A helical minibinder against a DUF2591 protein

The target was a DUF2591 domain-containing protein from Burkholderiaceae, possibly a single domain of it, with this sequence: MDAMSLKGAQLDYWVACAERQNGHAESDAIPTPPPAFSSDRALADAIIDREGIVVVLAVDAEFGNQYIAGAGPANAYGFPNASDGLWMGDGRLEAAMRCYVDRTFTPQRATD

Its site combined strands with loops bearing acidic and aromatic side chains. The binder began as this 90-residue sequence: MSKRDARMIIRDMALAAGRVLGVEVPSSVVRRIFRRVKRRAARKMGVDPDDEDFIYDAIARFLANGGEDEVYDIIEEVLDEAEAGIEDDD

Backbone model:
């Protein structure tokens, strides 16, 4: 599974799987449709705060803006740490949820 | 990881450093940084820097495996050179 290719309901589904895997789900069944983790700020912020994910907005007049998510706390440059990879998104929540999914399911980053 | 993804990550790191240091980071400087990062990652990960099939994943692995500090060192070095008017030759 490539976290950078996930968006919308697909991303939401894998976040729900990550929540179950990490013991944060209320039940073993994943709802259909999954909770809107990638678009519901309250749901995403709970994960972002709990997991120590940092998201920054990179502004570029030529190529447009994008969000970058990675491990916190932010480094001396106010940038996320690359230890869990660096994840891009068109939105803050998308970038953060990709980071969480990859952290949970990529073997080289699944340290628990 | 695509070439575009790798370049955008390096650009974003460089822009973050530039903001803290109070220096501009034009696209020509980003290209210099990216070229040096590519060469450094290739050396550390044992990949041909010209191998388009593997080099960008090598950059990702390099960053995640202790190379982040080296990338910021490269960024700072190139920004210092650009501020001093030092060109990317020799």
């Amino acid at each position: 599974m490539d976290a950078m290719s996930l968006k919308g309901a697909q991303l939401d589904y894998w976040v729900a799987c990550a929540e179950r895997q990490n013991g944060h789900a209320e039940s073993d069944a994943i709802p259909t449709p999954p909770p809107a983790f990638s678009s519901d700020r309250a749901l995403a912020d709970a994960i972002i705060d709990r997991e120590g994910i940092v998201v920054v907005l990179a502004v570029d007049a030529e190529f447009g803006n994008q969000y970058i998510a990675g491990a916190g706390p932010a480094n001396a440059y106010g940038f996320p740490n690359a230890s869990d990879g660096l994840w891009m998104g068109d939105g803050r929540l998308e970038a953060a949820m990709r980071c969480y999914v990859d952290r949970t399911f990529t073997p080289q980053r699944a340290t628990d | 990881m695509s070439k575009r993804d790798a370049r955008m990550i390096i650009r974003d790191m460089a822009l973050a450093a530039g903001r803290v240091l109070g220096v501009e980071v034009p696209s020509s400087v980003v290209r210099r940084i990216f070229r040096r990062v590519k060469r450094r990652a290739a050396r550390k990960m044992g990949v041909d820097p010209d191998d388009e099939d593997f080099i960008y994943d090598a950059i990702a692995r390099f960053l995640a495996n202790g190379g982040e500090d080296e990338v910021y060192d490269i960024i700072e070095e190139v920004l210092d050179e650009a501020e001093a008017g030092i060109e990317d030759d020799d």

The target's strands supplied V56, A58, Q66, I68 and M88, while its loops included D60, E62, F63, Y77 and F79. The binder faced them mainly with helices 1 and 4. All structures and outcomes here were computed, and none was measured. Each trial was compared with the best design so far, called the working design.

Trial 1 changed A to D at position 16 and E to D at position 68, and was predicted to diminish binding greatly. Binder A16 had rested on target F79, and binder E68 had hydrogen-bonded to the backbone of target A82. No reliable pose emerged. A charge beside the ring or a shorter reach to the backbone could have been responsible.

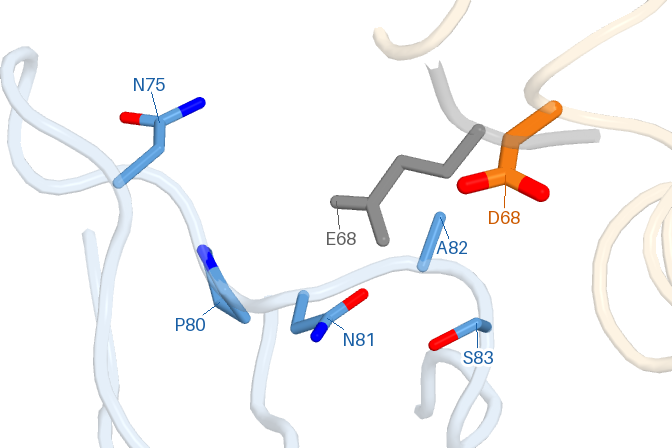
E to D at position 68 near target P80, N81 and A82, with the old side chain gray, the new one orange and target residues blue. These views use one predicted model apiece and draw its polar contacts as dashes; the discussion ignores those that don't recur across predictions.

In trial 2, A to F at position 17 was predicted to diminish binding sharply. The binder's alanine had lain against target Y77, and the variant had no dependable pose, suggesting too little room for a ring.

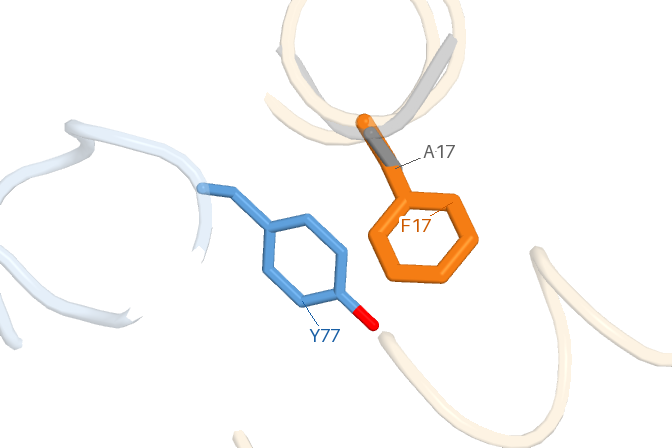
A to F at position 17 beside target Y77, laid onto the earlier design's pose.

Trial 3 combined R to I at position 11, A to I at position 64 and Y to F at position 72, and was predicted to diminish binding severely. Binder R11 had formed a salt bridge with target D60, binder A64 had grazed target S83, and binder Y72 had hydrogen-bonded to target N75. The edits removed a charge and a hydroxyl and added bulk, but without a credible pose their effects could not be separated.

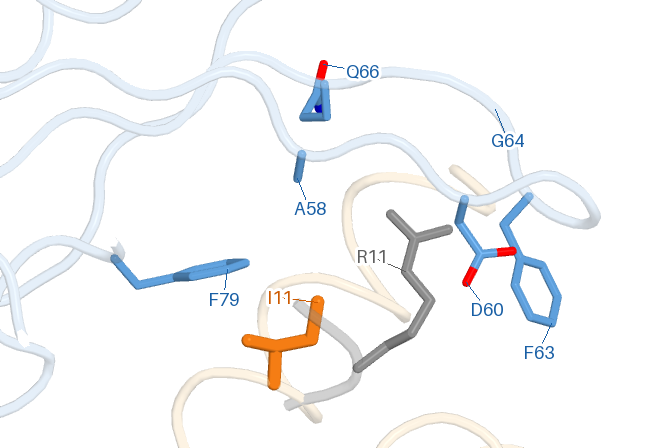
R to I at position 11 near target D60 and F63.

Trial 4, M to N at position 8 with A to G at position 17, was also predicted to diminish binding greatly, and left the pose uncertain. Binder M8 had touched target F63. Asparagine offers such a ring less nonpolar surface, while glycine removes the methyl that met target Y77 and tends to loosen a helix.

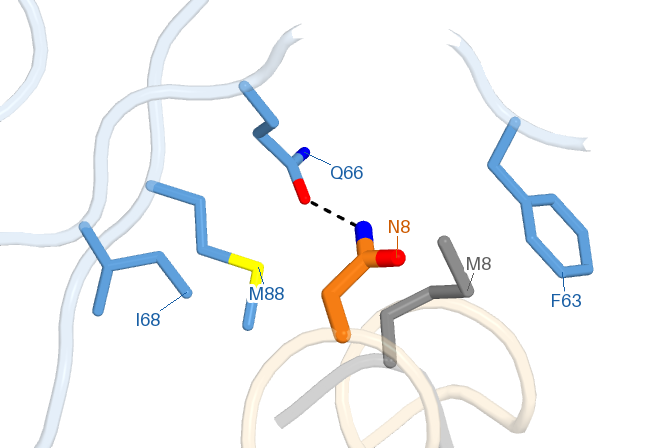
M to N at position 8 near target F63, I68 and M88.

Trial 5 introduced R to N at position 11, V to A at position 20 and E to Q at position 68, which together were predicted to diminish binding. Binder N11 replaced the salt bridge to target D60 with a hydrogen bond, binder A20 still met target Y77, and binder Q68 bonded to the backbone of target P80 and A82. Binder R4 and R7 gained contacts with target F63 and E62, respectively, but binder D12 lost target Q66 and I68, and binder A16 lost target F79. The losses apparently outweighed the gains.

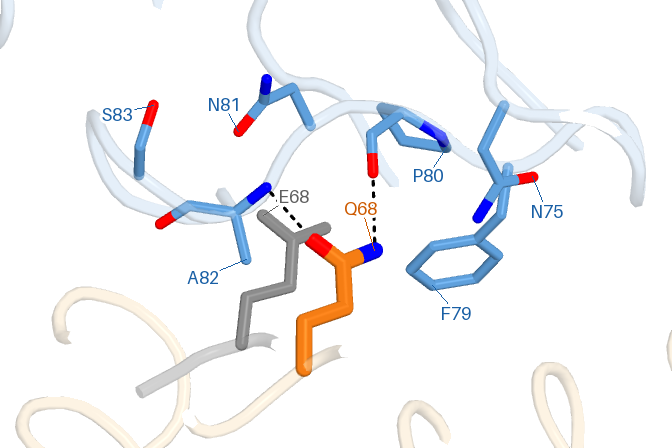
E to Q at position 68 near target P80 and A82.

Trial 6 made A to Y at position 16, A to V at position 64 and E to M at position 68, and was predicted to diminish binding steeply. No trustworthy pose was found. The larger residues may have crowded target F79 or S83, and methionine could not preserve the side-chain hydrogen bond to target A82.

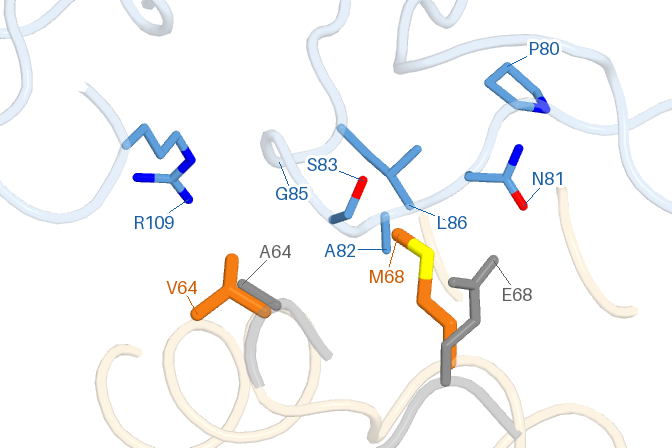
E to M at position 68 and A to V at position 64 near target A82 and S83, laid onto the earlier design's pose.

In trial 7, I to Y at position 9, D to V at position 12 and A to I at position 17 were predicted to diminish binding greatly, again without a settled pose. Binder I9 had contacted target L86, and binder D12 had sat among target A58, I68 and F79, hydrogen-bonded to target Q66. Losing that polar group or enlarging either of the other residues could have spoiled the fit.

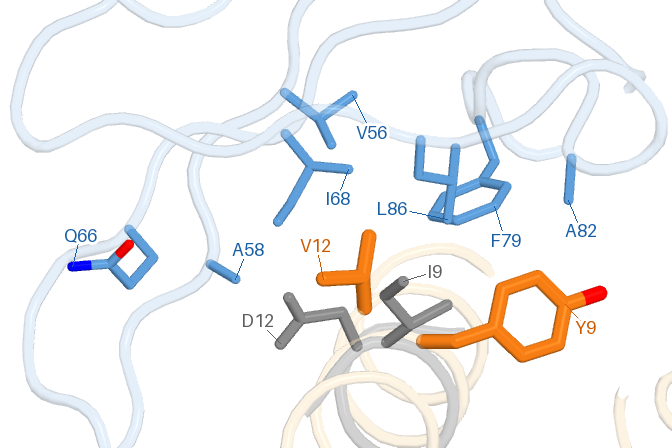
D to V at position 12 and I to Y at position 9 near target Q66, F79 and L86.

Trial 8 paired E to Q at position 68 with D to A at position 80 and was predicted to boost binding. Binder Q68 kept the hydrogen bond to the backbone of target A82 and added target P80, plausibly because an amide can donate to carbonyls where a carboxylate cannot. Binder position 80 had no lasting target contact, though its contribution could not be excluded. Both edits entered the working design.

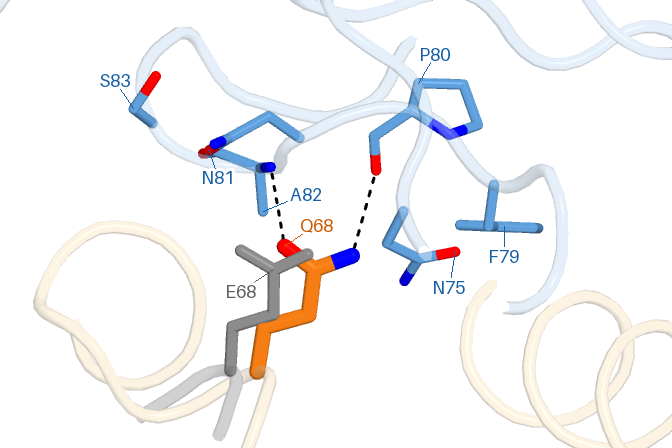
E to Q at position 68 beside the target loop from F79 to S83.

Trial 9, L to H at position 15 and A to L at position 17, was predicted to diminish binding sharply and gave no reliable pose. Binder L15 had only brushed target V59 and D60, so crowding of target Y77 by binder L17 seemed the likelier cause, as with phenylalanine earlier.

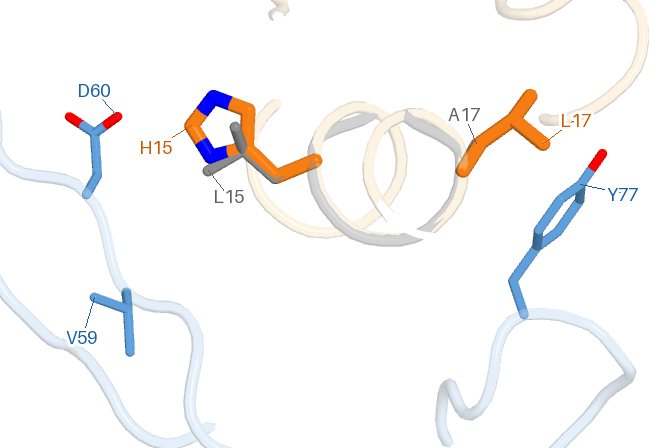
L to H at position 15 and A to L at position 17 near target V59, D60 and Y77, laid onto the earlier design's pose.

Trial 10 brought D to Q at position 12, V to A at position 30 and Y to M at position 72, and was predicted to boost binding. Binder Q12 retained the aspartate's packing and added hydrogen bonds to target D60 and the backbone of target V59; a longer, neutral side chain probably suited this acidic loop. Binder M72 still lay against target Y77, and binder position 30 stayed off the interface. Binder R4 also engaged target F63, and binder R7 paired with target E62. No edit could be credited alone, and all were carried forward.

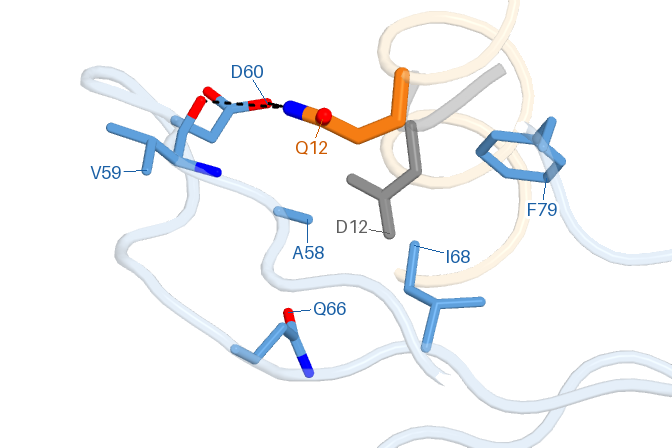
D to Q at position 12 near target V59, D60 and F79.

Trial 11 changed D to F at position 5, M to F at position 8 and V to F at position 20, and was predicted to diminish binding. Binder F5 and F20 kept their respective partners, target M88 and Y77, while binder F8 additionally reached target A58 and D60. However, binder R4 lost its hydrogen bond to target F63, and binder R7 and R11 no longer packed against that residue. The added bulk may have disturbed this loop's fit.

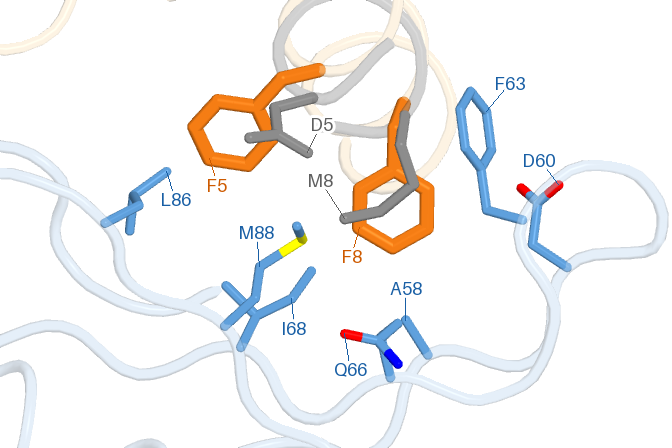
M to F at position 8 and D to F at position 5 near target F63, I68 and M88.

In trial 12, Q to H at position 12 with L to V at position 63 was predicted to diminish binding greatly. Binder H12 packed much as glutamine had but lost the hydrogen bonds to target V59 and D60, and binder M8 lost target I68. Binder position 63 remained peripheral, so the missing bonds were the likelier explanation.

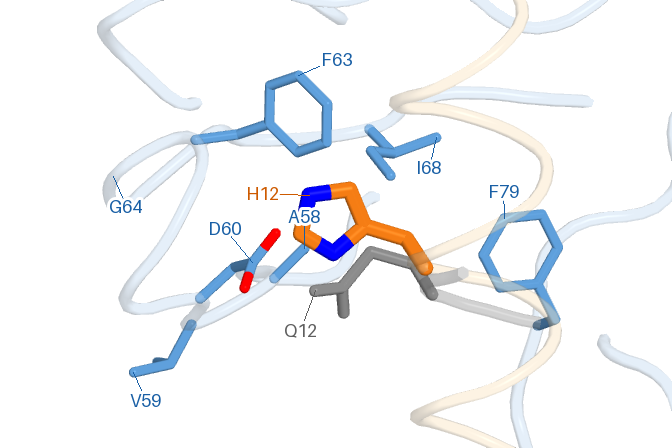
Q to H at position 12 near target V59 and D60.

Trial 13, A to H at position 16, was predicted to boost binding. In the working design, the binder's alanine had only skimmed target Y77 and F79, whereas histidine sat firmly against F79. Its compact ring presumably filled spare room, without the negative charge of the aspartate or the bulk of the tyrosine tried earlier. The edit was kept.

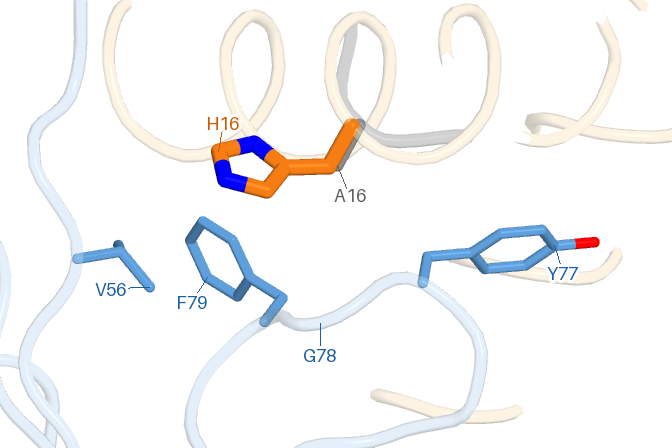
A to H at position 16 near target Y77 and F79.

In trial 14, R to K at position 11 was predicted to leave binding essentially unchanged. Binder K11 kept the salt bridge to target D60 and added target E62, while binder Q12 lost its hydrogen bond to target D60. These shifts may have cancelled, and arginine stayed.

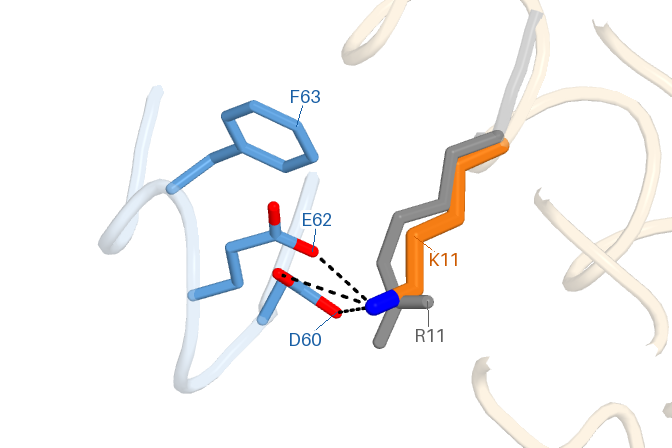
R to K at position 11 near target D60, E62 and F63.

Trial 15, R to S at position 7, was predicted to diminish binding severely. Binder S7 still touched target F63, but the salt bridge to target E62 was gone. Leaving that acid unpaired probably cost more than was gained by new packing of binder R11 on target D60 and binder H16 on target V56.

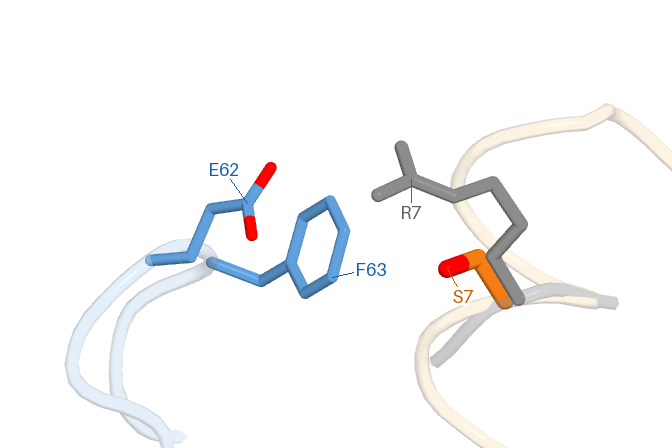
R to S at position 7 near target E62 and F63.

Trial 16 combined R to Y at position 7, M to I at position 8 and R to K at position 11, and was predicted to leave binding about level. Binder Y7 kept contact with target F63 but not E62, binder I8 gave up target Q66 and I68, and binder R4 and Q12 lost hydrogen bonds. Binder K11, however, paired with both target D60 and E62, perhaps supplying the compensation the serine variant lacked. The working design was unchanged.

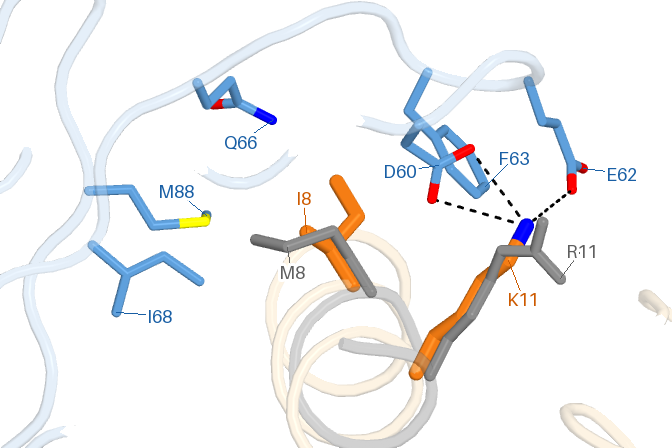
M to I at position 8 and R to K at position 11 near target D60, E62, F63 and M88.

The best design came from trial 13. It carried Q12, H16, A30, Q68, M72 and A80, had a confidently modelled interface, and was predicted to bind far better than the start: MSKRDARMIIRQMALHAGRVLGVEVPSSVARRIFRRVKRRAARKMGVDPDDEDFIYDAIARFLANGGQDEVMDIIEEVLAEAEAGIEDDD

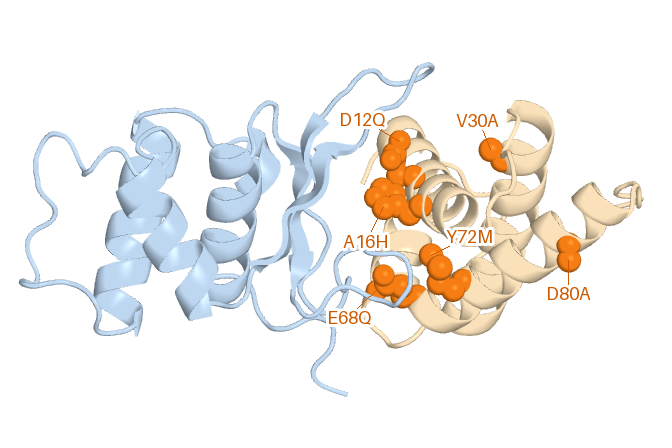
The final complex, with the target pale blue, the binder pale orange and side chains that differ from the start as orange spheres.

The predictions favored positive partners for both target D60 and E62, supplied by binder R7 and R11 or by a lysine at position 11 reaching both, with binder R4 against target F63. They favored glutamine at binder positions 12 and 68, bonding to target V59 and D60 and to the backbone of target P80 and A82, respectively, although neither edit was tested alone.

Elsewhere they favored closely fitted packing: binder M8 and I9 around target M88, binder M13 and H16 on target F79, and binder A17, V20 and M72 around target Y77, which also hydrogen-bonded to binder E76. They argued against enlarging binder position 17 or leaving target E62 unpaired and, less conclusively, against removing the charge at binder position 11 or adding several aromatic rings to helix 1 at once.